Biochemist: The target is Terminal protein from Actinomycetes.

Target sequence: MARKPLSRTAYSRIADSLADYGSVVDNQINVVRAAKELRVTQTAVREVLRAERGKMQSEFFGKLTGRRGSDTSGRPGSANLKAQLLAAYGPGKRSEINTAAAARDLGVSRRTVERWLAPEGRQRIAKPRAETLKALAHKAKRAASTQSARRAAMSTMRSSKQGKALAKYGGKIRIDAVQGPGPREYARDRLITLALTPDQVEAMWSAYERGGDKGMTDWMNTRAQDYVGGWEFFQINSFDVER

Starting minibinder: MRDKKLSEKEYDEVISLIRRWYYKYVKGRSPEEQEKEMEKLIKILRKKGLSRWTSRLMILIMFVYLDEVAAAKAKQ

Structure prediction before any mutation:
């Protein structure tokens, strides 16, 4: 229910602007006003919002697909190479990264991908070219961007020991967020735990597959009605799903 | 929303605190050290009545800006 436009006091308007919207995935922060009220550039505001959307998307993706540590932000860079390979190609049978799939898709040898992943300090010439880093960043972002891509990535969770246990026995989700019952003025930073039946686990996974971060957030709001009627999540800080 | 509504004086004090924190504890440090110092500052702002989300976004935006200022000065 947090959809009101910005109000008129200097700090109250900034706090309302930053706090009136759901997660950063649904955020409609007024960049011009935020820059003015914080006495910073619009570039700084936009850079943070972009980075935070990317971080949140990566966190949802990693925690729901089982590819924890993925980077789906779309930002190229050698420092994020492994995180982007994980997002795009997932784990291998005996390795953290499916290097064979990566090699095929990126048009390089499997040995080249392995050299990229070698312990640092040994092979400076093993770094990808800038063009390859850009392509990988885009492919990693696409892994979270469509229903078909998210469904393919979800096979990692669904085939894992954790995922099989969740599907068979259920689990729980812990949600750290600005949240609360009925009117928005009662919302606070809180941590709650919601039990999940096996059917609710599947509904959660399906919501993420269909709608991404928004699908997951919408599912969270729906699930919370069984906890307390009128309960809403306004700004999600983090969540964890466990057995 | 339950962020405390701050007076303009209280707001200026928060902005000043974030700026001082950046220069004292954050500028030039490793990403891991920066994150630790940011978390400490978040706790302080939460004690002043700001949600974690509001605190975190204010801090991140101001730190990015201050990094830009520092980078611009290094080019001169």
């Amino acid at each position: 229910m947090a959809r009101k436009p910005l109000s008129r006091t200097a700090y109250s308007r900034i706090a309302d602007s930053l706090a009136d919207y759901g997660s950063v995935v649904d955020n409609q922060i007024n960049v011009v006003r935020a820059a003015k009220e914080l006495r910073v550039t619009q570039t700084a505001v936009r850079e943070v919002l972009r980075a935070e959307r990317g971080k949140m998307q990566s966190e949802f993706f990693g925690k729901l697909t089982g590819r924890r540590g993925s980077d789906t932000s779309g930002r190229p860079g050698s420092a994020n190479l492994k995180a982007q390979l994980l997002a795009a190609y997932g784990p291998g049978k005996r390795s953290e990264i499916n290097t064979a799939a990566a090699a095929r898709d990126l048009g390089v040898s499997r040995r080249t991908v392995e050299r990229w992943l070698a312990p640092e300090g040994r092979q400076r010439i093993a770094k990808p070219r800038a063009e390859t880093l850009k392509a990988l960043a885009h492919k990693a972002k696409r892994a979270a961007s469509t229903q078909s891509a998210r469904r393919a990535a979800m096979s990692t969770m669904r085939s894992s020991k954790q995922g099989k246990a969740l599907a068979k026995y259920g689990g729980k989700i812990r949600i750290d967020a600005v949240q609360g019952p009925g009117p928005r003025e009662y919302a606070r930073d809180r941590l709650i735990t919601l039990a999940l039946t096996p059917d609710q686990v599947e509904a959660m996974w399906s919501a993420y597959e269909r709608g991404g971060d928004k699908g997951m957030t919408d599912w969270m709001n729906t699930r919370a009605q069984d906890y307390v009627g009128g309960w809403e999540f306004f700004q999600i800080n983090s969540f964890d799903v466990e057995r | 929303m339950r962020d405390k509504k701050l007076s303009e004086k209280e707001y200026d004090e928060v902005i000043s605190l974030i700026r001082r924190w950046y220069y004292k504890y954050v500028k030039g440090r490793s990403p891991e050290e920066q994150e630790k110092e940011m978390e400490k500052l978040i706790k302080i702002l939460r004690k002043k009545g700001l949600s974690r989300w509001t605190s975190r976004l204010m801090i991140l935006i101001m730190f990015v800006y201050l990094d830009e200022v520092a980078a611009a000065k290094a080019k001169q």

Structural biologist: All structures and binding effects here are computed predictions, not experimental measurements.

Biochemist: What does R52P/Y65E do to the binder?

Structural biologist: It is predicted to weaken binding greatly, leaving no reliable pose. Originally, R52 makes a backbone hydrogen bond to target D189, and Y65 rests against target V40 and T41. Proline lacks a backbone NH and glutamate suits valine poorly, so either could be responsible.

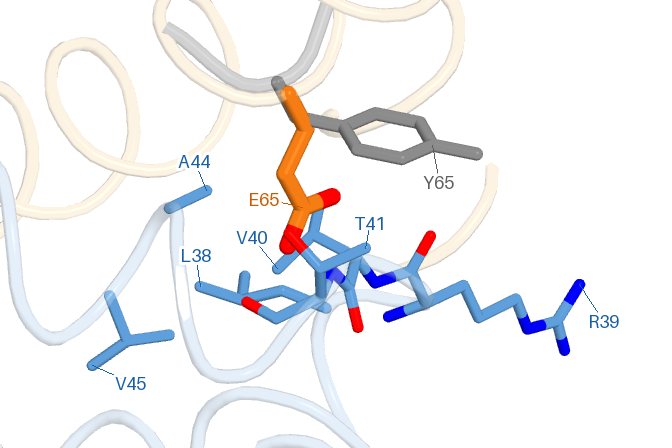
Y65E overlaid on the earlier pose near target V40 and T41, with the old side chain gray, the new orange and target residues blue. Dashes in these pictures mark polar contacts in a single prediction; the discussion ignores those that don't recur across predictions.

Biochemist: What about L6F/S51R?

Structural biologist: Binding becomes far less likely, by the model. In the binder's loops, L6 grazes target Y11, and S51 grazes target V178 and D189. Larger residues may not fit, but the variant cannot be placed confidently enough to tell.

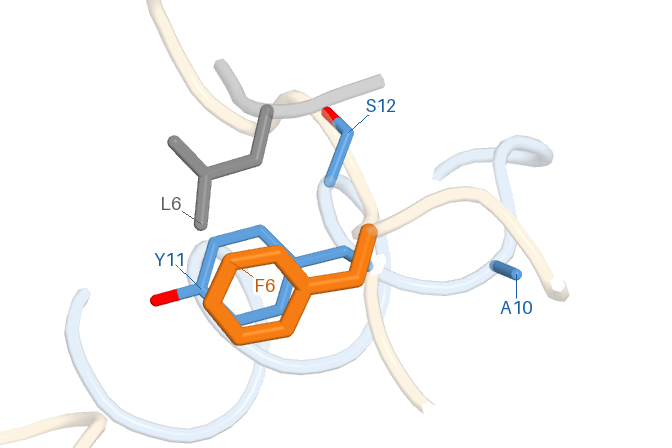
L6F overlaid on the earlier pose near target A10, Y11 and S12.

Biochemist: And L50K/Y65D?

Structural biologist: Predicted binding is again much weaker, with no dependable pose. Binder L50 has no steady contact to lose, whereas aspartate would replace the ring lying against target V40 with a charge. That seems unfavorable, though lysine may contribute.

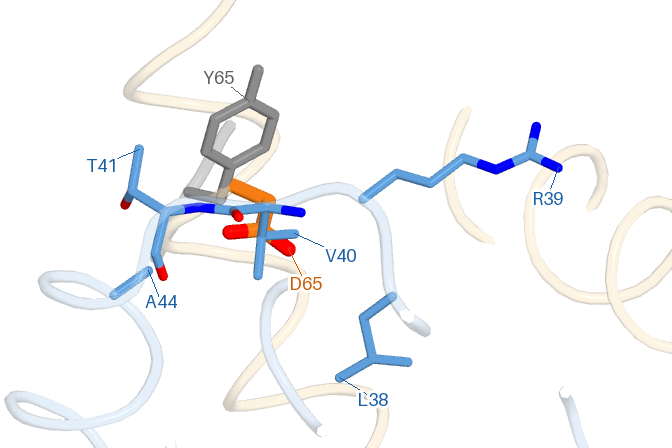
Y65D overlaid on the earlier pose near target V40 and T41.

Biochemist: How does K5Q/M58Y fare?

Structural biologist: It is much less likely to bind, by the model, and its placement is uncertain. Beforehand, K5 touches target S12 and M58 nestles against target L18 and L38. A rigid tyrosine may not fit where flexible methionine does.

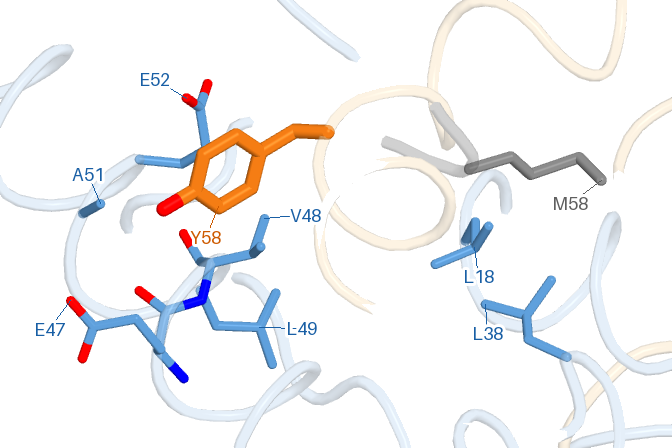
M58Y overlaid on the earlier pose near target L18 and L38.

Biochemist: What happens with W53E/Y65H?

Structural biologist: Predicted binding is about unchanged, so the starting design remains the current lead. Position 53 loses target L18 and A19 and only skims Q235. H65 keeps target V40 and hydrogen-bonds to the T41 backbone. The binder shifts, gaining contacts with target L38 and R39 while losing others, including the D189 salt bridge; these may balance.

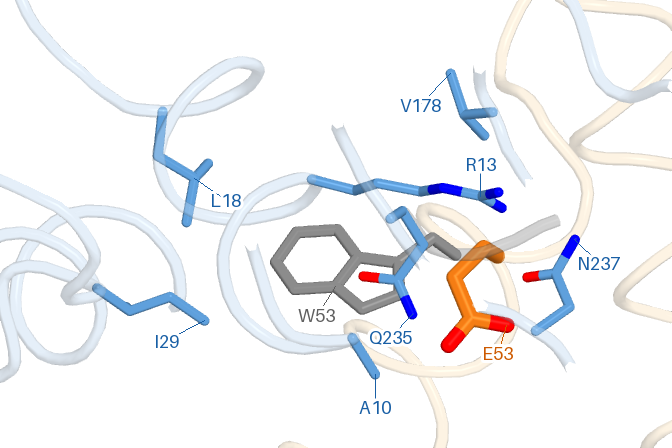
W53E with target L18, I29 and Q235.

Biochemist: And E8D/E68Q?

Structural biologist: This pair is predicted to strengthen binding and becomes the current lead. Binder E68 only brushes the target, whereas Q68 hydrogen-bonds to target E47, plausibly because an amide suits an acidic neighbor better than another acid does. D8 gains faint contact with target R8 and T9.

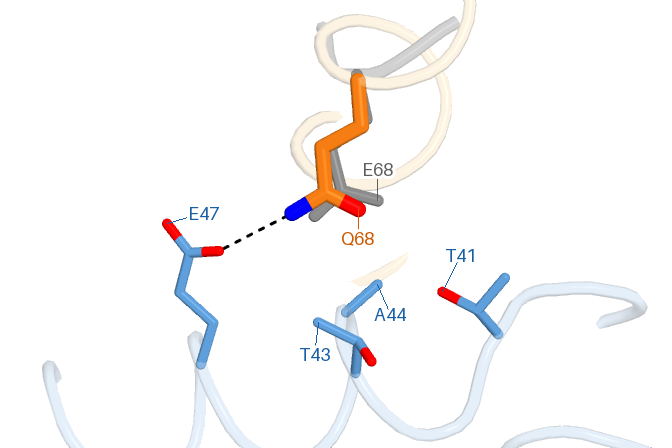
E68Q with target T43, A44 and E47.

Biochemist: What follows from R52Y/L57F?

Structural biologist: The model predicts sharply weaker binding, without a trustworthy pose. In the current lead, R52's backbone bonds to target D189, and L57 lightly touches target L18, V48 and E52. Aromatic bulk might crowd either site.

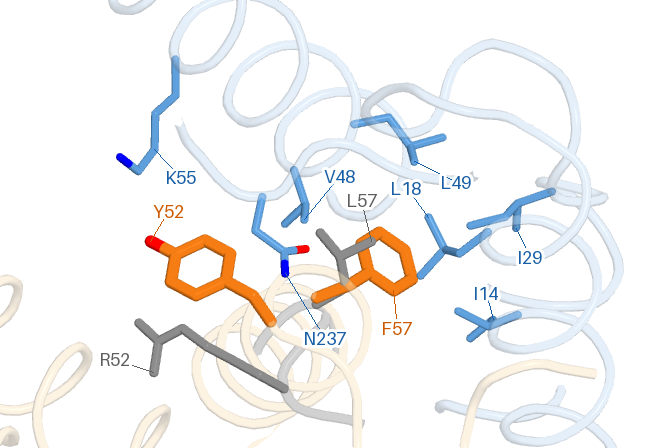
L57F and R52Y with target L18, V48 and N237.

Biochemist: How about M1L/Q68R?

Structural biologist: It is about as likely to bind, by the model, and is not kept. R68 trades the hydrogen bond to target E47 for a salt bridge, suggesting either partner serves. L1 skims target E185, A187 and R188, where methionine has no stable contact.

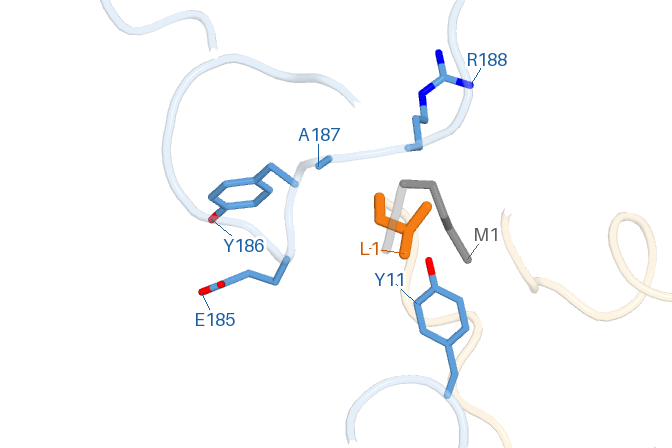
M1L with target E185, A187 and R188.

Biochemist: And R46L/L60Y?

Structural biologist: That is predicted to weaken binding. L46 cannot form arginine's salt bridge to target D189, and the shifted binder also loses R52's backbone bond there. Y60 retains leucine's contacts with target V48 and E52, so releasing D189 is a plausible, unisolated cause.

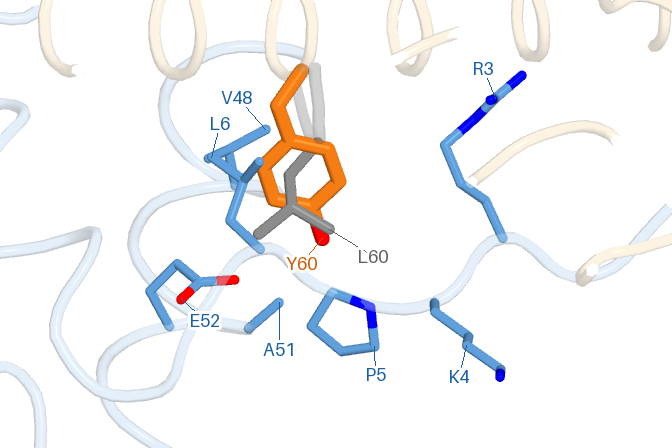
L60Y with target V48, A51 and E52.

Biochemist: What does V64L/Y65H do?

Structural biologist: Binding is more likely, by the model, and both mutations join the current lead. The longer L64 keeps target A44 and V48 and also reaches E47. H65 stays against target V40 and adds a hydrogen bond to the T41 backbone. Elsewhere, binder R2 gains a salt bridge to target D20. Any of these could help.

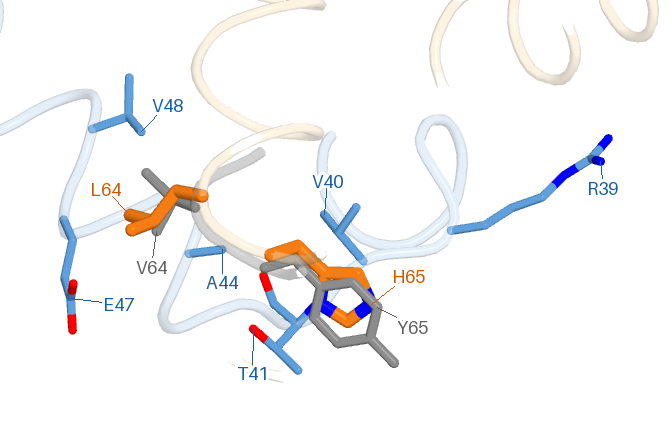
Y65H and V64L with target V40, T41, A44, E47 and V48.

Biochemist: And D12E/L50G?

Structural biologist: Predicted binding weakens greatly. Despite keeping its charge, E12 loses the salt bridge to target R39, while G50 loses the contact leucine now makes with target Y11. The pose moves, shedding contacts with target E37, L38 and L18. Acid length or glycine's flexibility may matter.

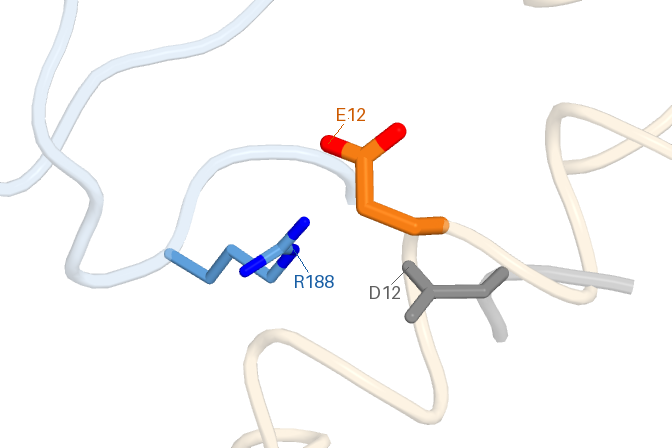
D12E near target R188, with the old binder overlaid on the new pose.

Biochemist: What about R2E/L64A?

Structural biologist: This variant is less likely to bind, by the model. E2 gives up arginine's bonds to target A19 and D20. A64 barely reaches target A44 and V48, probably leaving the surface that leucine covers underfilled.

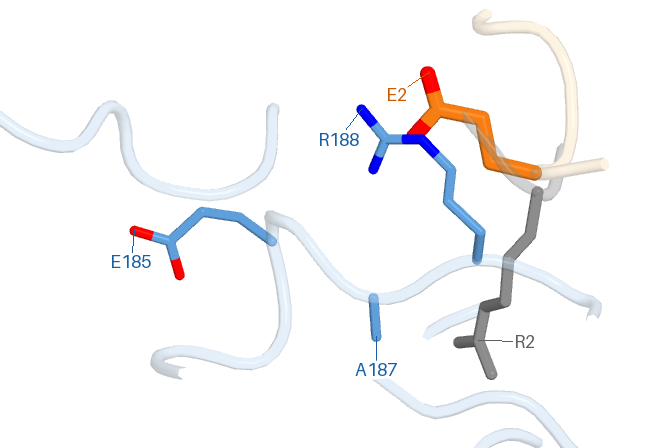
R2E near target E185, A187 and R188, with the old binder overlaid on the new pose.

Biochemist: How does Y11I/L64Y compare?

Structural biologist: Predicted binding hardly changes, and the current lead stays. Binder I11 loses tyrosine's hydrogen bond to the target E37 backbone but sits against target R13 and I14. Y64 covers the same residues as leucine, suggesting room for bulk, although Q68's bond to target E47 disappears.

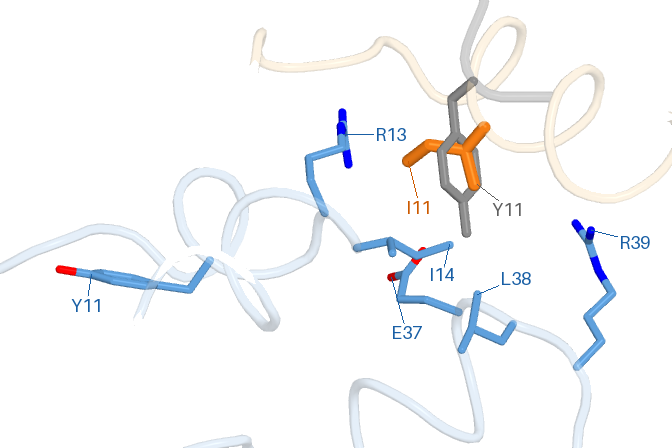
Binder Y11I with target R13, I14 and E37.

Biochemist: And R2E/L6Y?

Structural biologist: It is predicted to strengthen binding, making it the current lead. Neither new residue holds a steady contact: position 2 releases target A19 and D20, and position 6 releases target Y11. Instead the binder shifts, bringing its E10 and V14 against target L6, with E10 hydrogen-bonding to target S7. The contacts do not explain why it moves.

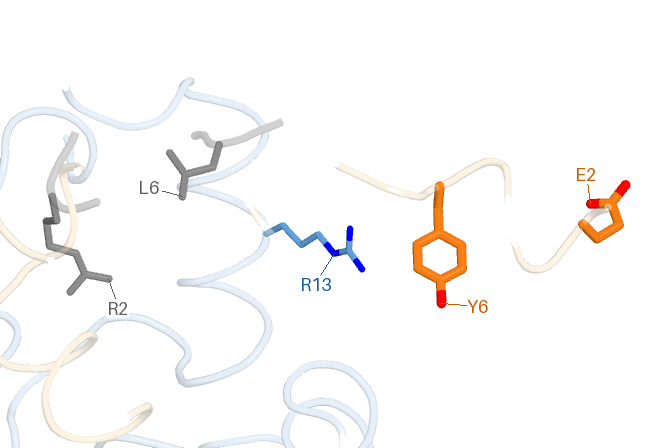
R2E and L6Y near target R13, with the old binder overlaid on the new pose.

Biochemist: What comes of E10D/R52H?

Structural biologist: Weaker binding is predicted. H52 preserves the contacts with target D189 and N237, but D10 loses the hydrogen bonds to target S7 and only grazes target L6. Aspartate may be too short.

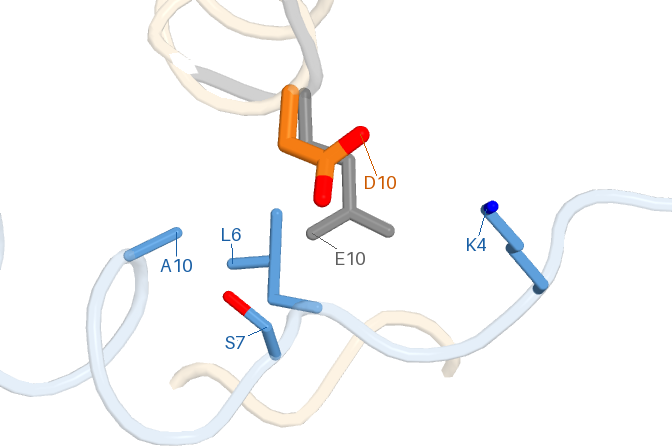
E10D with target L6, S7 and A10.

Biochemist: And E10Y/R52N?

Structural biologist: By the model, binding is less likely. N52 keeps its contacts and adds a hydrogen bond to target N237. Y10, however, loses target L6 and S7, and binder V14 and K48 no longer press against that leucine. This target loop may need glutamate's reach and carboxylate together.

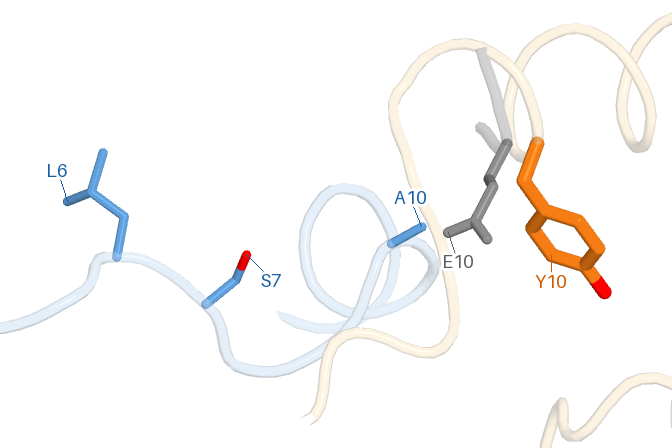
E10Y with target L6, S7 and A10.

Biochemist: Which design is best overall?

Structural biologist: The one carrying R2E/L6Y/E8D/V64L/Y65H/E68Q. It is far more likely to bind than the start, by the model, and its interface is confidently predicted.

Final sequence: MEDKKYSDKEYDEVISLIRRWYYKYVKGRSPEEQEKEMEKLIKILRKKGLSRWTSRLMILIMFLHLDQVAAAKAKQ

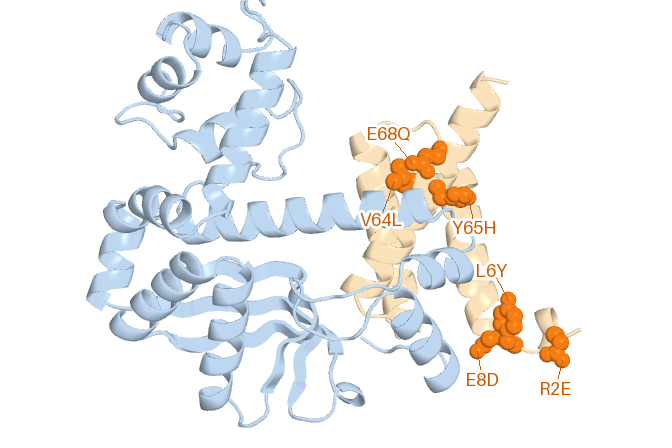
The final complex, with the target pale blue, the binder pale orange and side chains differing from the start as orange spheres.

Biochemist: What does this target want from a binder?

Structural biologist: The predictions favor a hydrophobic face on the binder's third helix, with L57, M58, L60, I61 and L64 covering target L18, L38, V48 and their neighbors. Position 64 appears to want leucine or something larger. Beside it, they favor histidine at 65 for target V40 and the T41 backbone, and glutamine or arginine at 68 for target E47.

Polar anchors surround that face: binder E10 to target S7, D12 to target R39, R46 and the backbone of 52 to target D189, and R56 to target E52. Binder L50 adds nonpolar contact with target L6, Y11 and I14.

The predictions disfavor variants with acids at 65, aromatics at 57 or 58, proline or tyrosine at 52, alanine at 64, or replacements of E10, D12, R46 or L50. Because the mutations come in pairs, each of these single-position preferences remains an inference.